Binding an antibody to a nuclear transport factor 2 family protein

A surface that mixes charged side chains, polar amides and hydrophobic patches asks a binder to bury nonpolar area without leaving polar groups stripped of water and unpartnered. That is the problem posed by this site, which spans strands, loops and helices on a nuclear transport factor 2 family protein from Sphingomonadaceae. Nothing here was measured experimentally; the structures and the effects on binding are computational predictions.

Target sequence: MDPVQTLLAIEAIRNLKARYFYCLDTKDWDGFTQVWAPQMAHEMIAEQQKIAGPREDFVAYVAKALAGVVTVHHGHNPQIEITSPTTARAIWPFVDRLKPGPQAHPGAPELIGYGHYHETYEKSEEAGWQIKTQLVTRLRLDRPGAPGFDHAV

Starting antibody Fv: VH: EVQLVESGGGLVQPGGSLRLSCAASGFSLSTYSMHWVRQAPGQGLEWVAYINLKERYASYADSVKGRFTISADTSKNTAYLQMNSLRAEDTAVYYCARPDGPVYSRDSTGGLAYWGQGTLVTVSS VL: DIQMTQSPSSLSASVGDRVTITCRASQSIFHNLAWYQQKPGKAPKLLIYSADELESGVPSRFSGSRSGTDFTLTISSLQPEDFATYYCQQYNGLWPYYTFGQGTKVEIK

Co-folded model of the target and the binder:
Amino acid sequence: MDPVQTLLAIEAIRNLKARYFYCLDTKDWDGFTQVWAPQMAHEMIAEQQKIAGPREDFVAYVAKALAGVVTVHHGHNPQIEITSPTTARAIWPFVDRLKPGPQAHPGAPELIGYGHYHETYEKSEEAGWQIKTQLVTRLRLDRPGAPGFDHAV
Amino acid sequence: EVQLVESGGGLVQPGGSLRLSCAASGFSLSTYSMHWVRQAPGQGLEWVAYINLKERYASYADSVKGRFTISADTSKNTAYLQMNSLRAEDTAVYYCARPDGPVYSRDSTGGLAYWGQGTLVTVSS
Amino acid sequence: DIQMTQSPSSLSASVGDRVTITCRASQSIFHNLAWYQQKPGKAPKLLIYSADELESGVPSRFSGSRSGTDFTLTISSLQPEDFATYYCQQYNGLWPYYTFGQGTKVEIK
Repeated sequence: MDPVQTLLAIEAIRNLKARYFYCLDTKDWDGFTQVWAPQMAHEMIAEQQKIAGPREDFVAYVAKALAGVVTVHHGHNPQIEITSPTTARAIWPFVDRLKPGPQAHPGAPELIGYGHYHETYEKSEEAGWQIKTQLVTRLRLDRPGAPGFDHAV
Repeated sequence: EVQLVESGGGLVQPGGSLRLSCAASGFSLSTYSMHWVRQAPGQGLEWVAYINLKERYASYADSVKGRFTISADTSKNTAYLQMNSLRAEDTAVYYCARPDGPVYSRDSTGGLAYWGQGTLVTVSS
Repeated sequence: DIQMTQSPSSLSASVGDRVTITCRASQSIFHNLAWYQQKPGKAPKLLIYSADELESGVPSRFSGSRSGTDFTLTISSLQPEDFATYYCQQYNGLWPYYTFGQGTKVEIK
């Protein structure tokens, strides 16, 4: 693959992931749907979640799980590899922060997670680059201010 | 061999307090979550509490929030359930239980693979 | 809060019968469901995790399945040792909270 085309693909994937974070955190579920391939897979190891199939099913699940929850997701310093003119993979270090509002999960603590996204991408003529698979691994998950947390720990 | 042994059950009056212990062997408590599950006489299973030492987090069933406190001492490899303001409806066999795998492992499925034999708590005047 | 509705509350069957027990979750829990067997005076025993994965050492006559929010435990050929009460349990790793179904008592005719 031509080096210029490789660099353009890398930048397109960076922008794709930026749109992922923006749509997720602003609850733009239509925009969030469009960052995913029509058939996709998602797994979160620490959260014990595994989903595969139509992107609309995954987005509906996320929208319900995050209703009333303020979220901030920041990824950075990616390792991106273009594996063909239409396929790629990446590893993104990330931090996320999820804060339930008073009516969402009353009394639940804020979640602060640290880990990596492990992603694959595919490019189509009509949609450009989209996320095909996502595996989320965590190194650390903090729940500051949890009631009873400090007892005999 | 993984083993969990509950102790500290007994007869207590309403409004009283009791502390249950769950001694663990064959694994390090510091890398697993631990649960308390109770069963009233002739009734079904009811989840009571959960602790994850790696996340320094505990969660409680609504029926016990504010009255019960789950904790652990990793130097003794033992989990505890401090039960305060006990009521007659807290009468049950109390089990401690552990998932298949450690926290953050693909083996940690949330299914409770290891159980103790239980300790009876009777709350009556 | 996630509710688990288990049915039937009890059943009677003969040795060799195919037995099915169902649980319905009040919202999507995907594959995050376990099945347990409990005999009188004993601690529960994990049978199925992740909705359809057989726990090590559990006989292959036990199986689990999921359709949306409906979950089924099947015993393909009931044995005398399968007389017990069966429970489903949902689990959620995001804000850990666990819920059991009310149980199904299986009696052998």

Numbering runs sequentially along each chain. At the start, heavy-chain CDR-H2 lies against target L141, R143 and F149, while CDR-H3 reaches the target stretch from E43 to Q48. The light chain adds contacts that include target I51, Y61, H105 and L111. Each variant is made from, and compared with, the best design so far, called the reference.

Heavy-chain S108N, in CDR-H3, is predicted to improve binding. The serine hydrogen-bonds to target Q48 through both backbone and side chain, whereas the asparagine only grazes it in this model. Elsewhere, light-chain W95 gains contact with target P109. The local contacts do not explain the gain, but this variant becomes the reference.

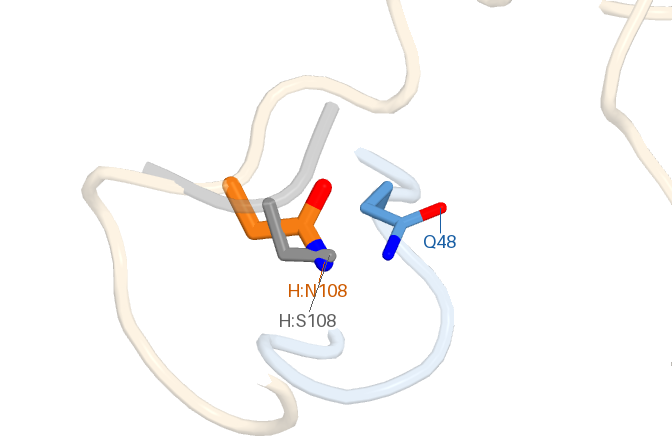
Heavy-chain S108N beside target Q48, with the old side chain in gray, the new one in orange and the target in blue. Throughout, dashed lines are the polar contacts of just the one model drawn; the text follows the consensus of the predictions, so the two can differ.

Light-chain L94I, in CDR-L3, is predicted to be neutral. Both residues hydrogen-bond to target R143 through their backbone, an interaction that plausibly cares little where the side chain branches. The reference keeps leucine.

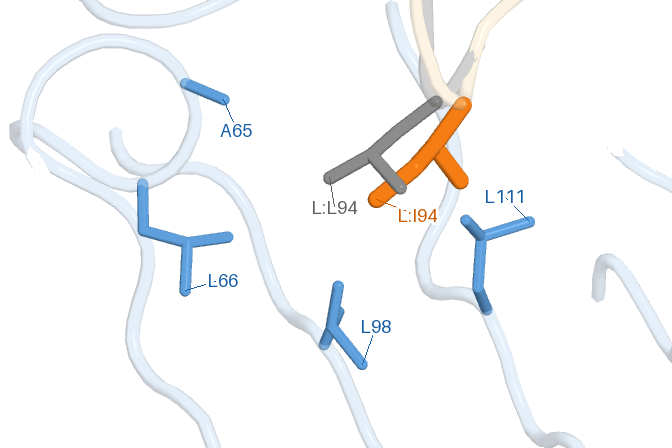
Light-chain L94I with target A65, L66, L98 and L111.

Heavy-chain Y104W, in CDR-H3, is expected to help. Tyrosine rests against target A46 and hydrogen-bonds to the backbone of target L141. Tryptophan gives up that bond but keeps A46 and spreads along the target strand through R138, L139, R140 and L141. A broad indole suits both leucines and the long arms of arginines, and the added burial probably outweighs the lost bond. This replacement joins heavy-chain S108N in the reference.

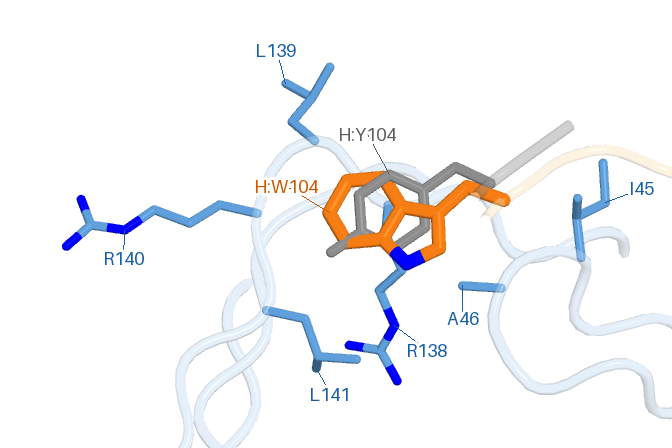
Heavy-chain Y104W with target I45, A46 and R138 through L141.

In CDR-L3, light-chain G93N is predicted to impair binding. Glycine hardly reaches target E47, while asparagine contacts target E47 and Q48, hydrogen-bonding to their backbones and to the Q48 side chain. Meanwhile, heavy-chain W104 loses contact with target R138. The new bonds may not repay the cost of desolvating an amide, or the loop may need glycine's conformational freedom. Glycine stays.

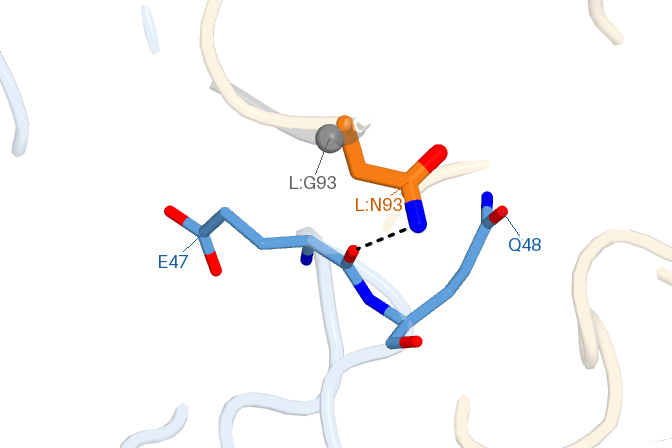
Light-chain G93N with target E47 and Q48.

Light-chain H31Y, in CDR-L1, is expected to make little difference. Histidine and tyrosine both sit at the fringe of target K50, so in this arrangement neither ring appears to contribute much. The reference is unchanged.

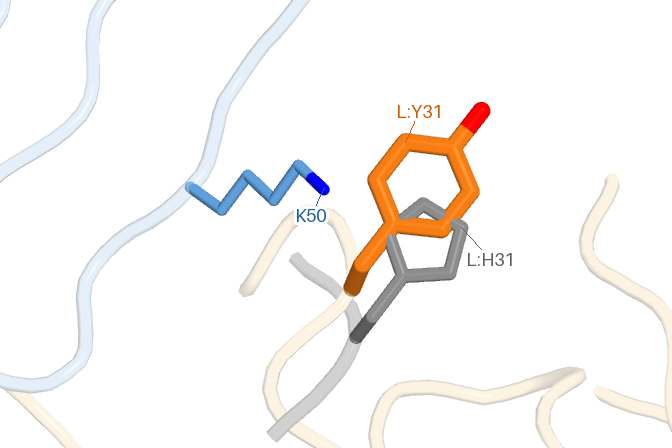
Light-chain H31Y near target K50.

For heavy-chain L53M, in CDR-H2, the predicted effect is neutral. Leucine contacts target A152, and methionine meets target F149 instead, apparently an even exchange of hydrophobic partners. Heavy-chain W104 again loses target R138, which suggests that this loss alone need not be costly. The replacement is not carried forward.

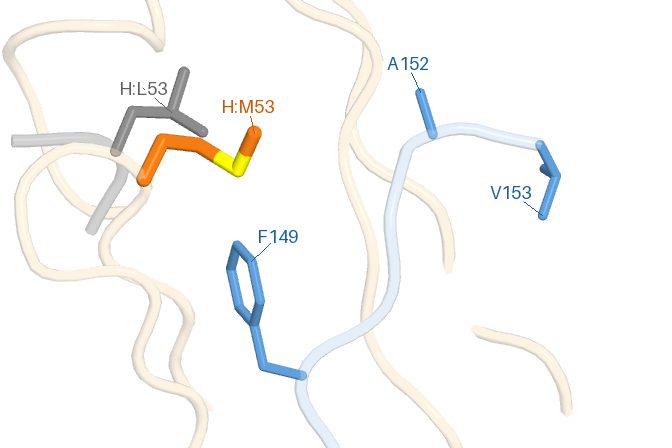
Heavy-chain L53M with target F149, A152 and V153.

Heavy-chain W104S is predicted to be deleterious. Serine still touches target A46 but cannot reach the target strand from R138 to L141. With both tyrosine and serine faring worse than tryptophan, broad coverage of that strand is the likely value of this position. Tryptophan is retained.

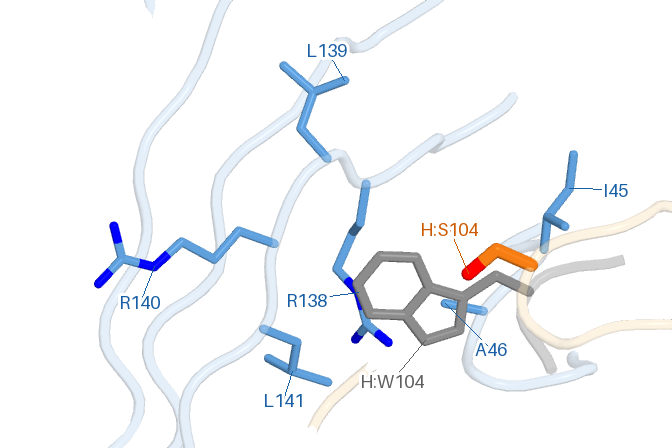
Heavy-chain W104S with target I45, A46 and R138 through L141.

The heavy-chain N108D replacement is expected to hurt. In the current reference, asparagine does hydrogen-bond to target Q48, and aspartate keeps such a bond while fitting more closely against that residue. Elsewhere, heavy-chain W104 loses target R138, and light-chain W95 loses a hydrogen bond to the backbone of target P109. Since the two side chains are nearly the same shape, the cost may lie in partly burying a charge beside a neutral partner. Asparagine stays.

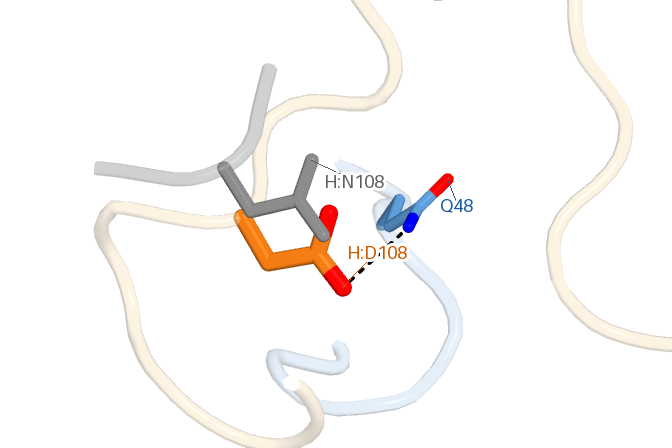
Heavy-chain N108D beside target Q48.

Heavy-chain E55D, in CDR-H2, is predicted to impair binding. Glutamate forms a salt bridge with target R143 while lying against target L141. Aspartate, shorter by a methylene, keeps the bridge but loses the leucine. Heavy-chain I51 and R56 also come away from target F149, and heavy-chain W104 from target R138. The loop may have to shift to preserve the ion pair, so reach seems to matter as well as charge. The reference keeps glutamate.

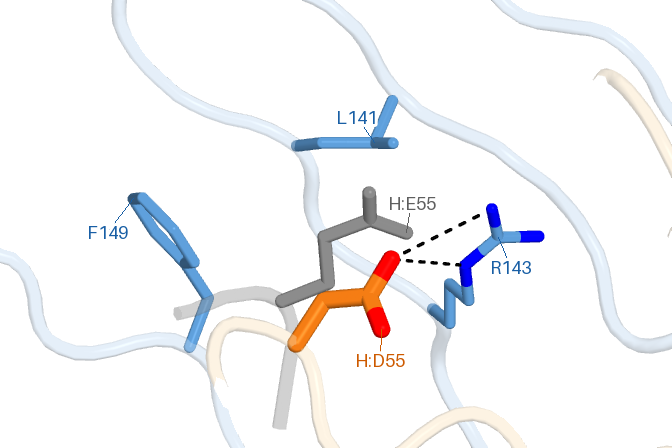
Heavy-chain E55D with target L141, R143 and F149.

In CDR-H3, heavy-chain R106Y is predicted to be strongly deleterious. Arginine lies against target E43 and I45 and forms a salt bridge with the glutamate. Tyrosine preserves only the I45 contact. A neutral ring can supply nonpolar surface but cannot complement the carboxylate's charge, which probably accounts for the penalty. Arginine remains.

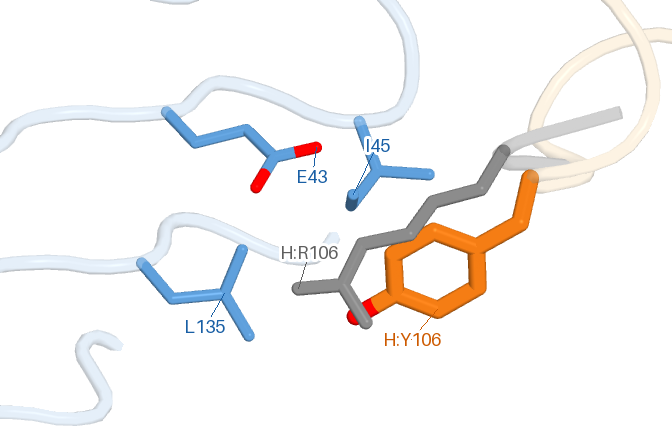
Heavy-chain R106Y with target E43, I45 and L135.

Heavy-chain Y57E, in CDR-H2, is expected to hurt badly. The tyrosine ring nestles among target P109, R143 and A146. Glutamate gains a salt bridge with R143 but abandons the proline and alanine. In addition, heavy-chain W104 loses target R140 and L141, and light-chain L94 loses its backbone hydrogen bond to target R143. That arginine is already paired with heavy-chain E55, so another acid probably offers little in return for a ring that helps seat neighboring loops. The variant is set aside.

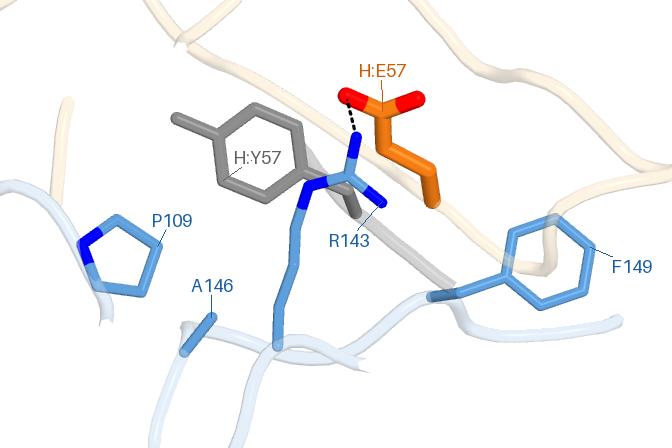
Heavy-chain Y57E with target P109, R143, A146 and F149.

Heavy-chain E55Y is predicted to be deleterious. Tyrosine keeps target L141, adds target A46 and R138, and hydrogen-bonds to the R138 backbone, while its own backbone bonds to target R143. New hydrogen bonds also join heavy-chain N108 and T109 to target I45 and Q48, respectively, and light-chain Q27 to target K64. However, the salt bridge with R143 disappears, heavy-chain Y57 loses target A146, and heavy-chain W104 loses target A46 and R138. The ring seems to sacrifice an ion pair while competing for surface that tryptophan already covers. Glutamate is kept.

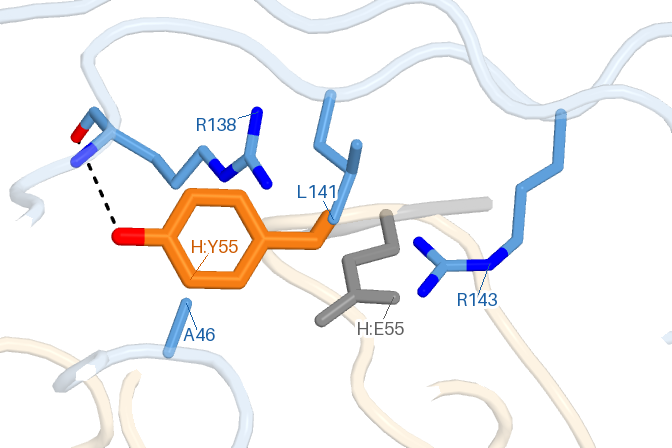
Heavy-chain E55Y with target A46, R138, L141 and R143.

Light-chain F30G, in CDR-L1, is predicted to improve binding greatly. Phenylalanine rests on target I51 and Y61, whereas glycine only skims these residues and target K50. The gains appear at its neighbors: light-chain S28 now meets target Y61, and light-chain H31 settles against target K50 with a backbone-to-backbone hydrogen bond. The phenyl ring, despite its reasonable hydrophobic contacts, probably holds the loop away from the target strand, and glycine lets it approach. This variant becomes the reference, carrying heavy-chain S108N and Y104W with it.

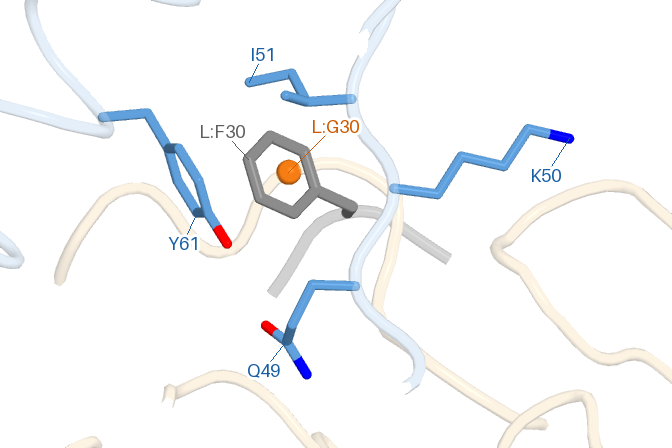
Light-chain F30G with target Q49, K50, I51 and Y61.

At the same position, light-chain G30T is expected to hurt. Threonine restores contact with target I51 and Y61, but light-chain H31 loses both its backbone bond and its packing with target K50, and heavy-chain N108 loosens against target Q48. As with phenylalanine, a side chain here seems to come at the expense of the neighboring backbone pairing. Glycine stays.

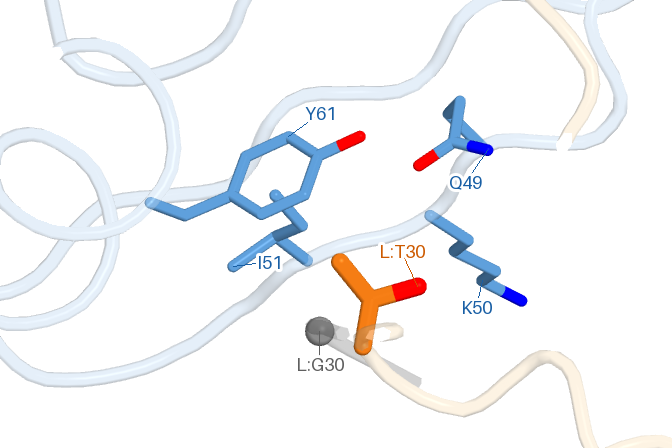
Light-chain G30T with target Q49, K50, I51 and Y61.

Light-chain H31R is predicted to impair binding severely. Histidine now lies along target K50, I51 and A52, pairing backbones with K50 and hydrogen-bonding to the A52 backbone. Arginine still touches K50 and I51 but makes neither bond. Light-chain N32 also loses its hold on target Q49, and heavy-chain R106 on target I45. A long cation beside a lysine probably unsettles the closely fitted loop. The earlier tolerance of tyrosine belongs to a design with light-chain F30, in which this position is scarcely engaged. Histidine is retained.

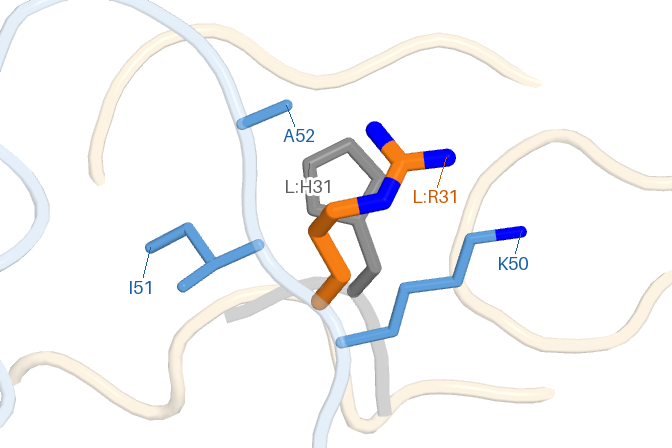
Light-chain H31R with target K50, I51 and A52.

Heavy-chain A58S, in CDR-H2, is expected to leave binding about the same. Alanine is only marginally in touch with target P147 and G148, and serine finds no lasting partner on the target, so there appears to be little to gain or lose. The reference keeps alanine.

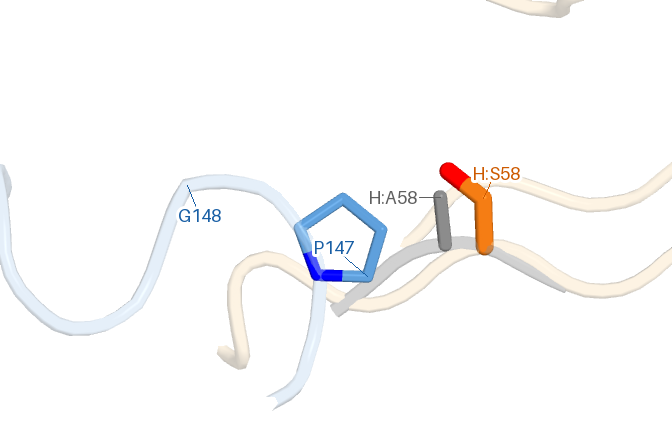
Heavy-chain A58S near target P147 and G148.

The best design overall combines heavy-chain Y104W and S108N with light-chain F30G. It is predicted to bind far better than the starting antibody, and its interface is modelled with confidence.

Final antibody Fv: VH: EVQLVESGGGLVQPGGSLRLSCAASGFSLSTYSMHWVRQAPGQGLEWVAYINLKERYASYADSVKGRFTISADTSKNTAYLQMNSLRAEDTAVYYCARPDGPVWSRDNTGGLAYWGQGTLVTVSS VL: DIQMTQSPSSLSASVGDRVTITCRASQSIGHNLAWYQQKPGKAPKLLIYSADELESGVPSRFSGSRSGTDFTLTISSLQPEDFATYYCQQYNGLWPYYTFGQGTKVEIK

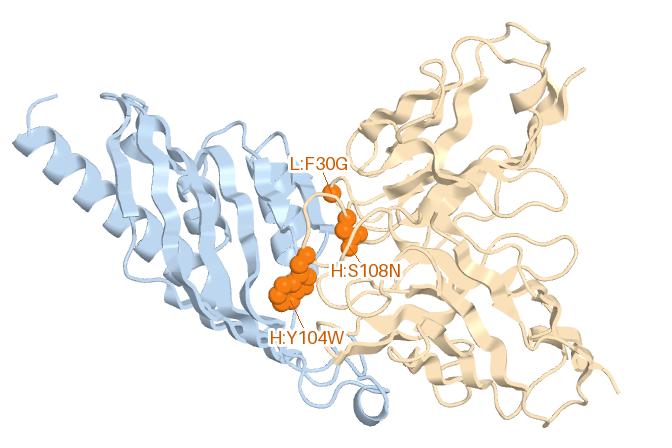
The whole final complex, with the target in pale blue, the antibody in pale orange and the side chains that differ from the start as orange spheres.

On the heavy chain, the predictions favor a broad aromatic at 104 to cover target R138 through L141, a full-length glutamate at 55 to pair with target R143 while reaching L141, and a tyrosine at 57 against target P109, R143 and A146. They prefer asparagine to serine or aspartate at heavy-chain 108, beside target Q48. They also strongly prefer arginine to tyrosine at heavy-chain 106, although its salt bridge with target E43 is absent from the final model, where contact with target I45 remains.

On the light chain, they favor glycine at 30 and histidine at 31, which together appear to let CDR-L1 lie along target K50 through A52, and glycine over asparagine at 93. In the final model, light-chain N32, Y91 and G93 hydrogen-bond to target Q49, and light-chain E53 and R66 form salt bridges with target K50 and D57, respectively. Light-chain L94 and W95 cover a largely hydrophobic patch that includes target M44, V69, L98 and L111. Most of these supporting positions are untested by replacement.

The predictions argue against adding bulk where the light-chain loops approach the target's backbone, trading a well-seated ring for a charge, and crowding surface that another residue already serves. They favor judging a replacement by what happens to its neighbors as well as by the contacts it makes itself.